The target is a DUF1902 domain-containing protein from Phyllobacteriaceae.

Target sequence: MKIVVEAFWDDEAAVWVASDRDQRGVVTEAETIEELQKKLALIVPDLMADTDSGPIEIELITRSFQTVAA

Starting nanobody, numbered sequentially along its chain: EVQLVESGGGLVQPGGSLTLSCAASGFGFDPDAFAWYRQAPGKKRELVAGIFSSGITHYMDSVKGRFTISRDNAKNSVYLQMNSLRAEDTAVYYCATLLNVGGPRGSPYYELLWGQGTLVTVSS

This is the structural model for those sequences.
């Protein structure tokens, strides 16, 4: 089973805000992508518990921008 | 111990309104996004609405324009204002968040915390 999670950086709260595009009900946030992945690993299996399809693959899609001085 | 306690459910006529409350008890609660889920008999639990720490909100399509999620940081409480209720909204509504309970070595340890649920019945 695969779930697609999109995350974006919220400048005001200084966190990555995450939700899924598959209407599975993923809603969480974290200060780092690593922490976000730890949270998703707990949330996604719990939300998918009624779907007995074996291992779950989480595709995490993020965008980030960096400006550098020349 | 930290607990989520939902309240505000009940019997209401179609087109009516209810306000659900979710109060988090316990000092030192480390906030994450809060979400309301619902589960109707014979159906799987589904997201209704979520609210992030910044106040950004997320709704399932079928409730947009009818439901409003909000939070009161001073009271550690989350609310779901439900308007224009329909029979299809009949379900047990659950509040959930991710709680940092602290691990043995001081590392963050997360647990997904659910409330007990509050029943909303929309029937004429």
């Amino acid at each position: 089973m695969k779930i697609v999670v999109e995350a974006f950086w919220d400048d005001e709260a200084a966190v990555w805000v995450a939700s899924d595009r598959d209407q599975r009900g993923v809603v969480t946030e974290a200060e780092t992508i690593e922490e976000l992945q730890k949270k998703l690993a707990l949330i996604v299996p719990d939300l998918m518990a009624d779907t007995d399809s074996g291992p779950i693959e989480i595709e995490l899609i993020t965008r980030s921008f960096q400006t550098v001085a020349a | 111990e930290v607990q989520l306690v939902e309240s505000g459910g009940g019997l209401v006529q179609p087109g009516g309104s209810l306000t659900l409350s979710c109060a988090a008890s316990g000092f030192g609660f480390d906030p994450d996004a809060f979400a309301w889920y619902r589960q109707a008999p014979g159906k799987k639990r589904e997201l209704v609405a979520g609210i992030f720490s910044s106040g950004i909100t997320h709704y399932m399509d079928s409730v947009k324009g009818r439901f409003t999620i909000s939070r009161d940081n001073a009271k550690n409480s989350v609310y779901l204002q439900m308007n224009s209720l329909r029979a299809e909204d009949t379900a047990v509504y659950y509040c959930a968040t991710l709680l940092n309970v602290g691990g043995p070595r001081g590392s963050p340890y997360y647990e997904l915390l659910w409330g007990q649920g509050t029943l909303v019945t929309v029937s004429s």

All structures and binding effects reported here are predicted; none are measured.

The starting nanobody is the first template, the best design so far on which each variant is built. In its CDR2, the first variant changes Ser53 to Tyr and Ile56 to Pro. Ser53 hydrogen-bonds to target Glu29 through both backbone and side chain, while Ile56 grazes target Asp10. Predicted binding is impaired. No reliable pose emerges to show which substitution is responsible, and both are dropped.

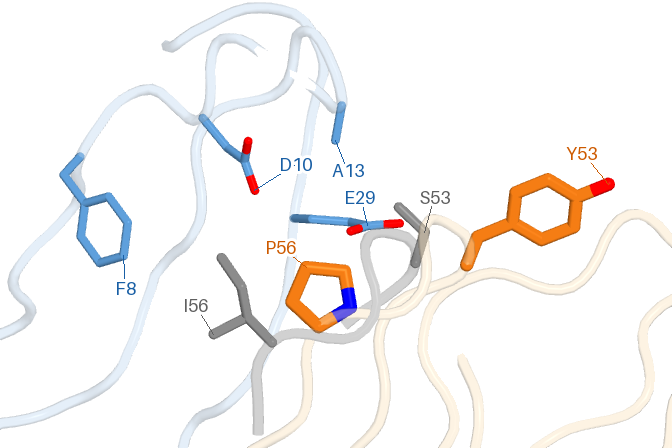
Ser53 to Tyr and Ile56 to Pro, with old side chains gray, new ones orange, and target residues, including Asp10 and Glu29, blue. Throughout, dashed lines are the polar contacts of just the one model drawn; some don't hold up in repeat predictions, and the text doesn't count them.

The next variant pairs Asp32 to Leu in CDR1 with Ser53 to Lys. Asp32 forms a salt bridge with target Lys39 and hydrogen-bonds to target Thr28 and the backbone of Glu29, whose like charge lies close by. Computed affinity turns out far lower. The complex cannot be modelled with confidence, though the loss of polar contacts at both positions may contribute.

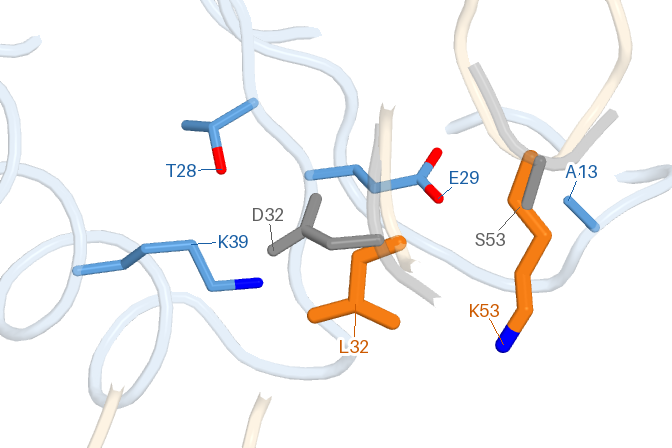
Asp32 to Leu and Ser53 to Lys, near target Thr28, Glu29 and Lys39.

In CDR3, Tyr110 to Phe removes the hydroxyl from a residue that hydrogen-bonds to target Glu35 and rests against Glu35, Lys39 and Leu42. Variant and template are predicted to bind about equally. Phe110 lies along the target helix at Glu35, Lys38 and Lys39, suggesting that the ring suffices without the hydrogen bond. The template is unchanged.

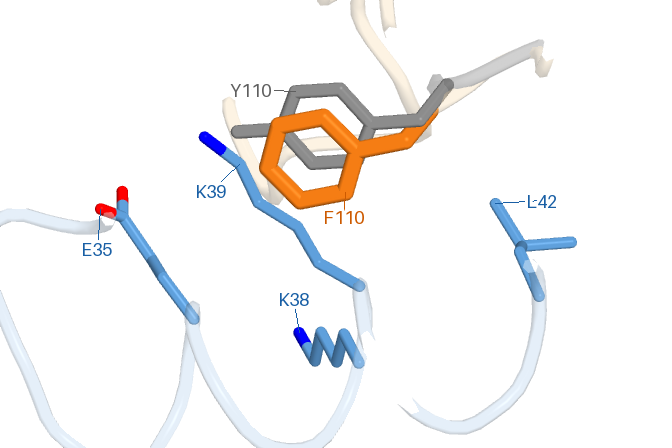
Tyr110 to Phe, beside target Glu35, Lys38, Lys39 and Leu42.

Asp32 to Asn neutralizes the partner of target Lys39, and an accompanying Ile56 to Leu reshapes the side chain near target Asp10. Binding is expected to decrease relative to the template. Asn32 holds no stable contact, whereas Leu56 still skims Asp10. The lost interactions of Asp32 are a plausible cause, although neither substitution is isolated.

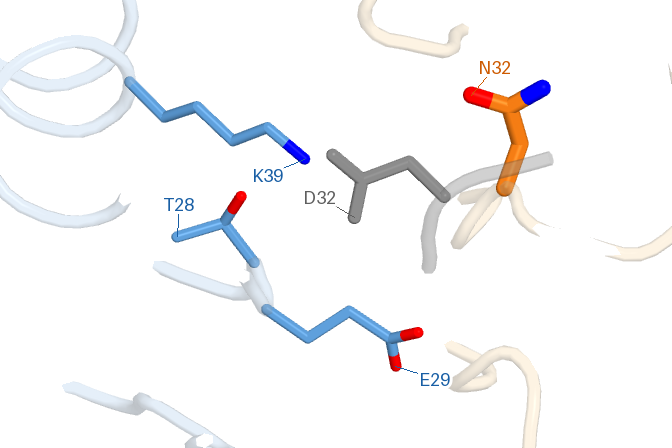
Asp32 to Asn, with target Thr28, Glu29 and Lys39.

Phe52 to Tyr and Ile56 to Arg are combined in CDR2. Phe52 covers the target strand residues Val17, Val27, Thr28 and Glu29, while Ile56 scarcely reaches Asp10. The complex is predicted to form more readily, and this variant becomes the template. Tyr52 keeps the ring contacts and adds a hydrogen bond to the backbone of target Ala18. Arg56 lies against target Phe8 and forms a salt bridge with Asp10. Together these gains appear to outweigh the hydrogen bonds lost from binder Ser54 to Asp10 and from binder Asp32 to the Glu29 backbone.

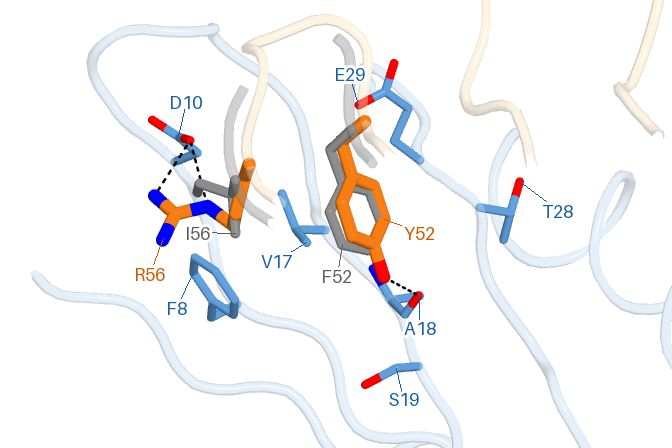
Phe52 to Tyr and Ile56 to Arg, with target Phe8, Asp10, Val17 and Ala18.

Tyr52 to Phe, made alone, removes the hydroxyl that reaches target Ala18. Modelled binding is impaired, so Tyr52 stays. Phe52 covers the same strand residues but lacks the backbone hydrogen bond, which points to that bond as the advantage of tyrosine.

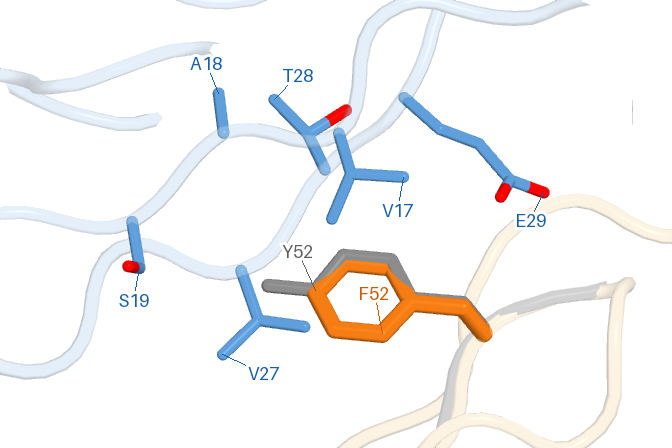
Tyr52 to Phe, over target Val17, Ala18, Val27, Thr28 and Glu29.

Leu98 to Asp puts a charge at a CDR3 position in contact with target Lys39 and Ile43. Predicted affinity is essentially unchanged, and the template stands. Asp98 forms a salt bridge with Lys39 and a hydrogen bond to target Thr28. These may merely offset the loss of hydrophobic contact with Ile43 and of a salt bridge between binder Arg45 and target Asp46.

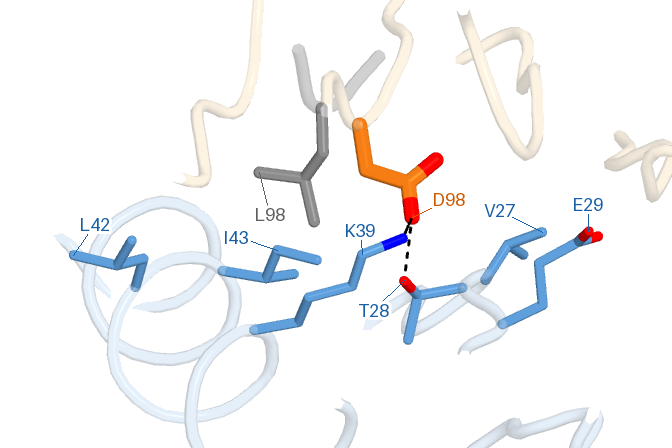
Leu98 to Asp, among target Thr28, Lys39 and Ile43.

A broader variant carries Ala33 to His, Ser53 to Tyr, Leu98 to Val and Pro108 to Lys. On the target, Ala33 of CDR1 contacts Val27, Ser53 bonds to Glu29, Leu98 meets Lys39 and Ile43, and Pro108 of CDR3 brushes Glu35. The variant is computed to bind much like the template and is not adopted. His33 hydrogen-bonds to the target strand, Val98 keeps the partners of leucine, and Lys108 forms a salt bridge with Glu35. Tyr53 retains only its backbone bond to Glu29, so gains and losses may cancel.

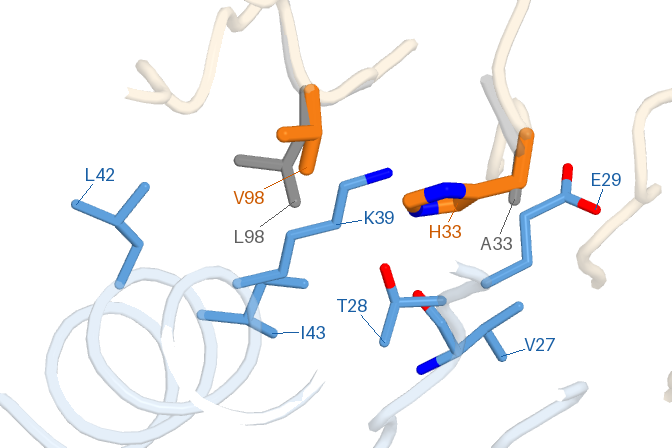
Ala33 to His and Leu98 to Val, with target Val27, Glu29, Lys39 and Ile43.

Asp32 to Arg, Tyr52 to Ile, Ser53 to Tyr and His58 to Tyr come together. They replace the partners of target Lys39, Ala18 and Glu29, plus a CDR2 residue that skims target Ser19 and Val27. Binding is expected to fall sharply, and the pose is unresolved. A positive charge near Lys39 and the missing ring at position 52 are both possible causes.

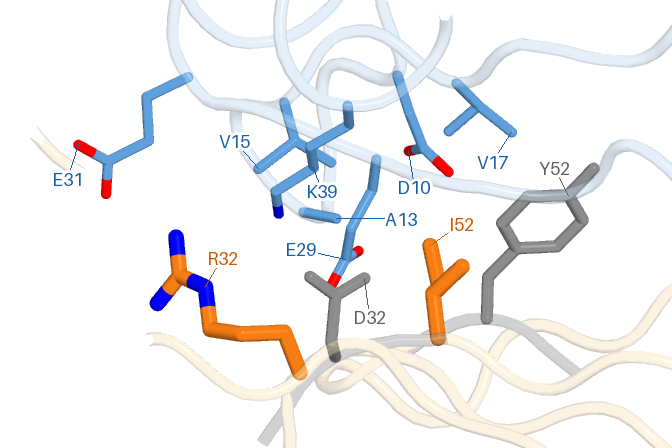
Tyr52 to Ile and Asp32 to Arg, with target Val17, Glu29 and Lys39.

Leu98 to Val, now alone, shortens the side chain facing target Lys39 and Ile43. The modelled complex forms more readily, and Val98 enters the template. Valine keeps both contacts, while binder Tyr52 gains packing against target Ala18 and binder Tyr110 against target Lys38. The smaller residue may let its neighbours settle closer, a benefit perhaps masked in the earlier combination.

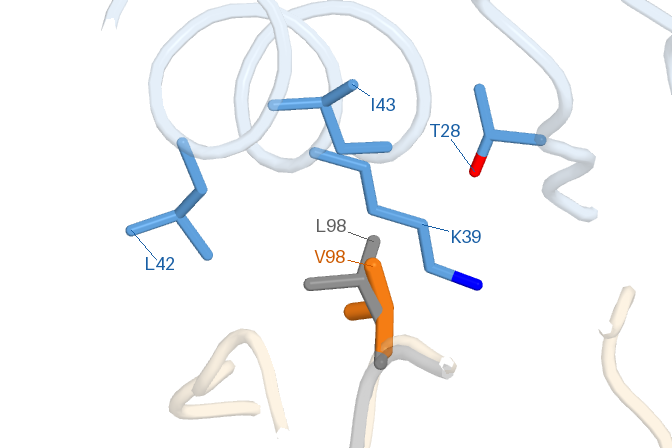
Leu98 to Val, facing target Thr28, Lys39, Leu42 and Ile43.

The next variant spans all three CDRs with Phe34 to Leu, His58 to Ile, Leu99 to Tyr and Tyr110 to Phe. Phe34 and His58 only graze target Val27, Leu99 has no lasting contact, and Tyr110 lies on the target helix, bonded to Glu35. Predicted binding is improved, and all four substitutions are carried forward. Phe110 keeps the helix packing without the hydrogen bond, and the other three remain marginal to the interface. Binder Trp114 gains contact with target Leu47, while Tyr52 loses its packing against Ala18. These contacts do not clearly explain the improvement.

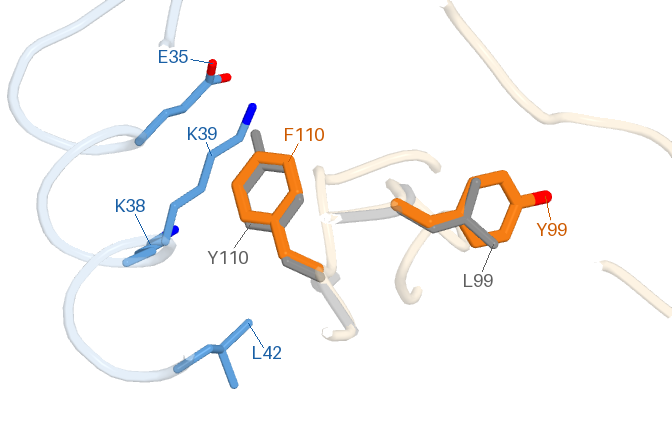
Tyr110 to Phe and Leu99 to Tyr, with target Glu35, Lys38, Lys39 and Leu42.

Ser107 to Asp alters a CDR3 residue with no persistent target contact. Computed affinity turns out about the same, and serine is retained. Asp107 also finds no partner, which probably explains why the charge matters little.

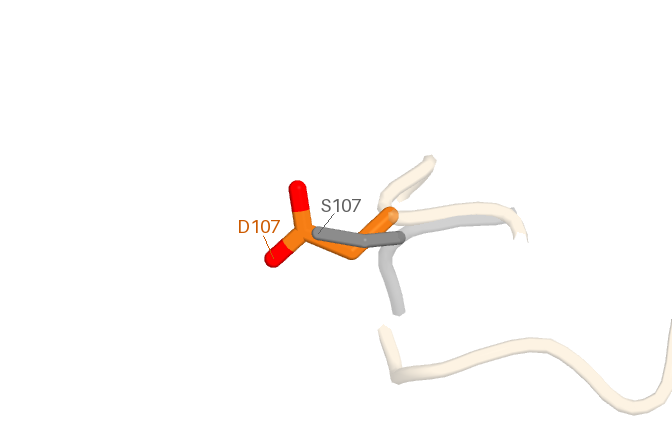
Ser107 to Asp, with no target residue near enough to draw.

Asp32 to Trp and Tyr52 to Lys replace the partners of target Lys39 and the target strands. They come with Leu34 to Val and Glu111 to Val, at positions that lightly touch target Val27 and Leu42, respectively. The variant is predicted to bind far more weakly than the template and has no dependable pose. Bulk at position 32 or a charge in place of the ring at 52 could each disturb the fit.

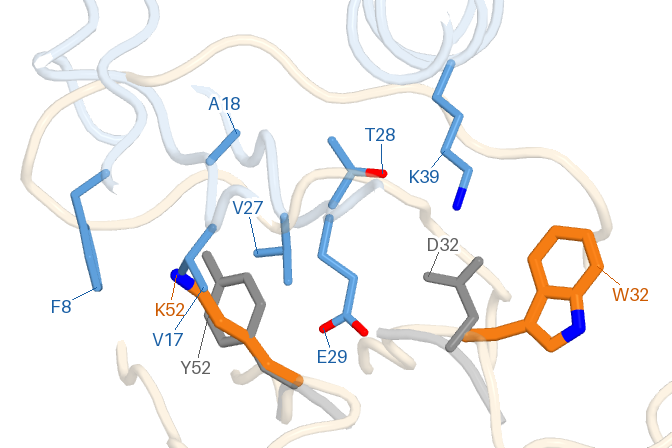
Tyr52 to Lys and Asp32 to Trp, laid onto the template pose near target Val17, Val27 and Lys39.

Asp32 to Asn and Arg56 to Leu replace the residues that form salt bridges with target Lys39 and Asp10; Arg56 also contacts target Phe8. Binding is expected to stay roughly level, and the template is kept. Both new side chains make only glancing contact, but binder Ser54 regains its hydrogen bond to Asp10. That bond and relief of repulsion with target Glu29 may compensate, so neither salt bridge appears indispensable in this template.

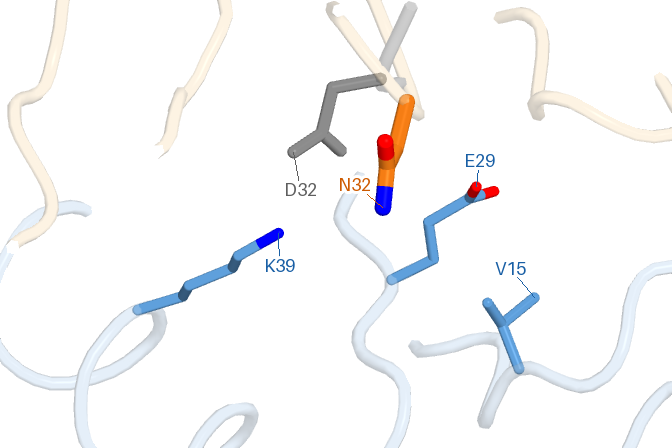
Asp32 to Asn, near target Val15, Glu29 and Lys39.

Ala33 to Gly is paired with Ser54 to Glu. Ala33 sits against target Val27, Thr28 and Glu29, and Ser54 borders target Asp10 and Ala13. The complex is predicted to form much less readily, and its geometry is uncertain. Glycine removes a packing methyl group and loosens the backbone, while glutamate brings a like charge toward Asp10; either could be responsible.

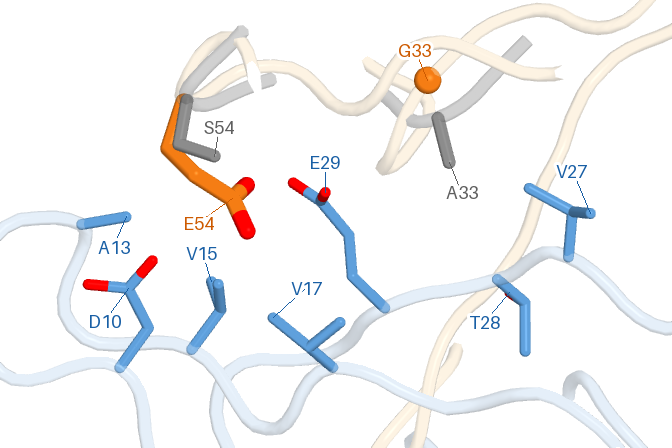
Ala33 to Gly and Ser54 to Glu, laid onto the template pose with target Asp10, Val27, Thr28 and Glu29.

Another variant combines Asp32 to Asn, Ser53 to Glu, Ser54 to Asp and Arg56 to Thr. On the target, Asp32 pairs with Lys39, Ser53 bonds to Glu29, Ser54 borders Asp10, and Arg56 engages Phe8 and Asp10. Modelled binding is severely impaired, with no trustworthy pose. A likely reason is repulsion, since CDR2 gains acidic groups and loses a positive charge opposite Asp10 and Glu29.

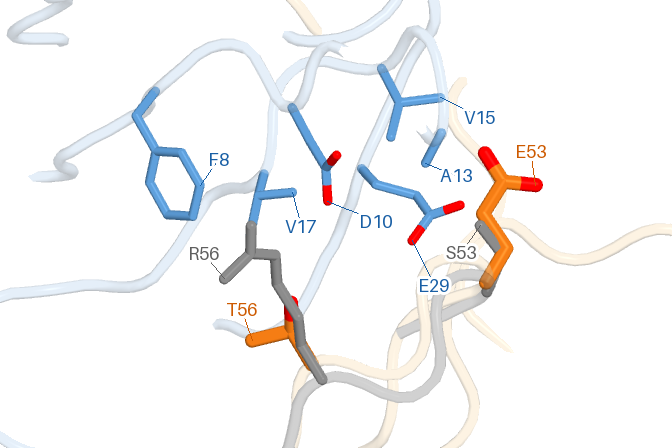
Arg56 to Thr and Ser53 to Glu, laid onto the template pose with target Phe8, Asp10 and Glu29.

Pro108 to Leu changes a CDR3 residue that just reaches target Glu35. Predicted affinity is about unchanged, and proline stays. Leu108 rests against target Glu35 and Lys38, but hydrophobic contact with these flexible, charged side chains probably adds little.

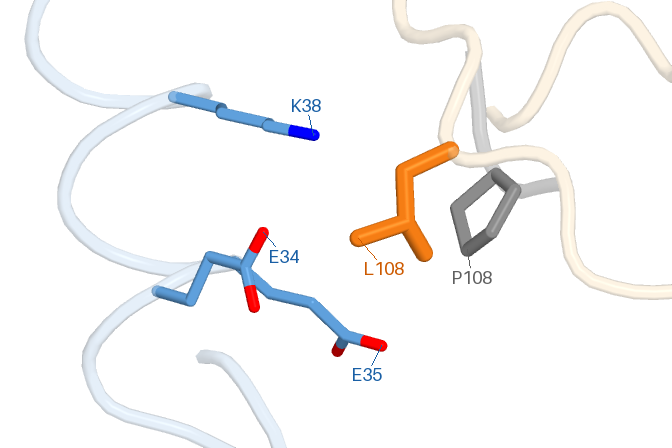
Pro108 to Leu, beside target Glu34, Glu35 and Lys38.

The best design overall carries Phe34 to Leu, Phe52 to Tyr, Ile56 to Arg, His58 to Ile, Leu98 to Val, Leu99 to Tyr and Tyr110 to Phe. It is predicted to bind far better than the starting nanobody, through a confidently modelled interface.

Final sequence: EVQLVESGGGLVQPGGSLTLSCAASGFGFDPDALAWYRQAPGKKRELVAGIYSSGRTIYMDSVKGRFTISRDNAKNSVYLQMNSLRAEDTAVYYCATVYNVGGPRGSPYFELLWGQGTLVTVSS

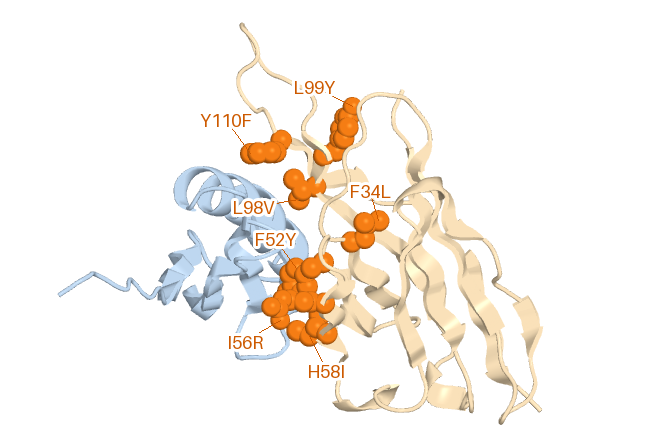
The final complex, with the target pale blue, the binder pale orange and side chains that differ from the start as orange spheres.

The predictions favor a binder that covers both the strands and the helical surface of this target. The best-supported choices are Tyr52, whose ring covers the strands while its hydroxyl reaches the target Ala18 backbone, and a compact Val98 against target Lys39 and Ile43. Either Phe or Tyr serves at position 110. Ala33 and Ser53 meet the strand around target Glu29, although His and Tyr are tolerated there in one combination. Binder Tyr37, Leu47, Leu112 and Trp114 extend the interface but are never varied. Asp32 and Arg56 complement target Lys39 and Asp10, yet can be replaced together by Asn and Leu at little predicted cost.

The predictions disfavor variants that put acidic residues at binder positions 53 or 54, remove the ring at 52, place Leu, Arg or Trp at 32, or put Gly at 33, though each warning rests on combined substitutions. Added charge at 107 or extra packing at 108 brings no predicted benefit.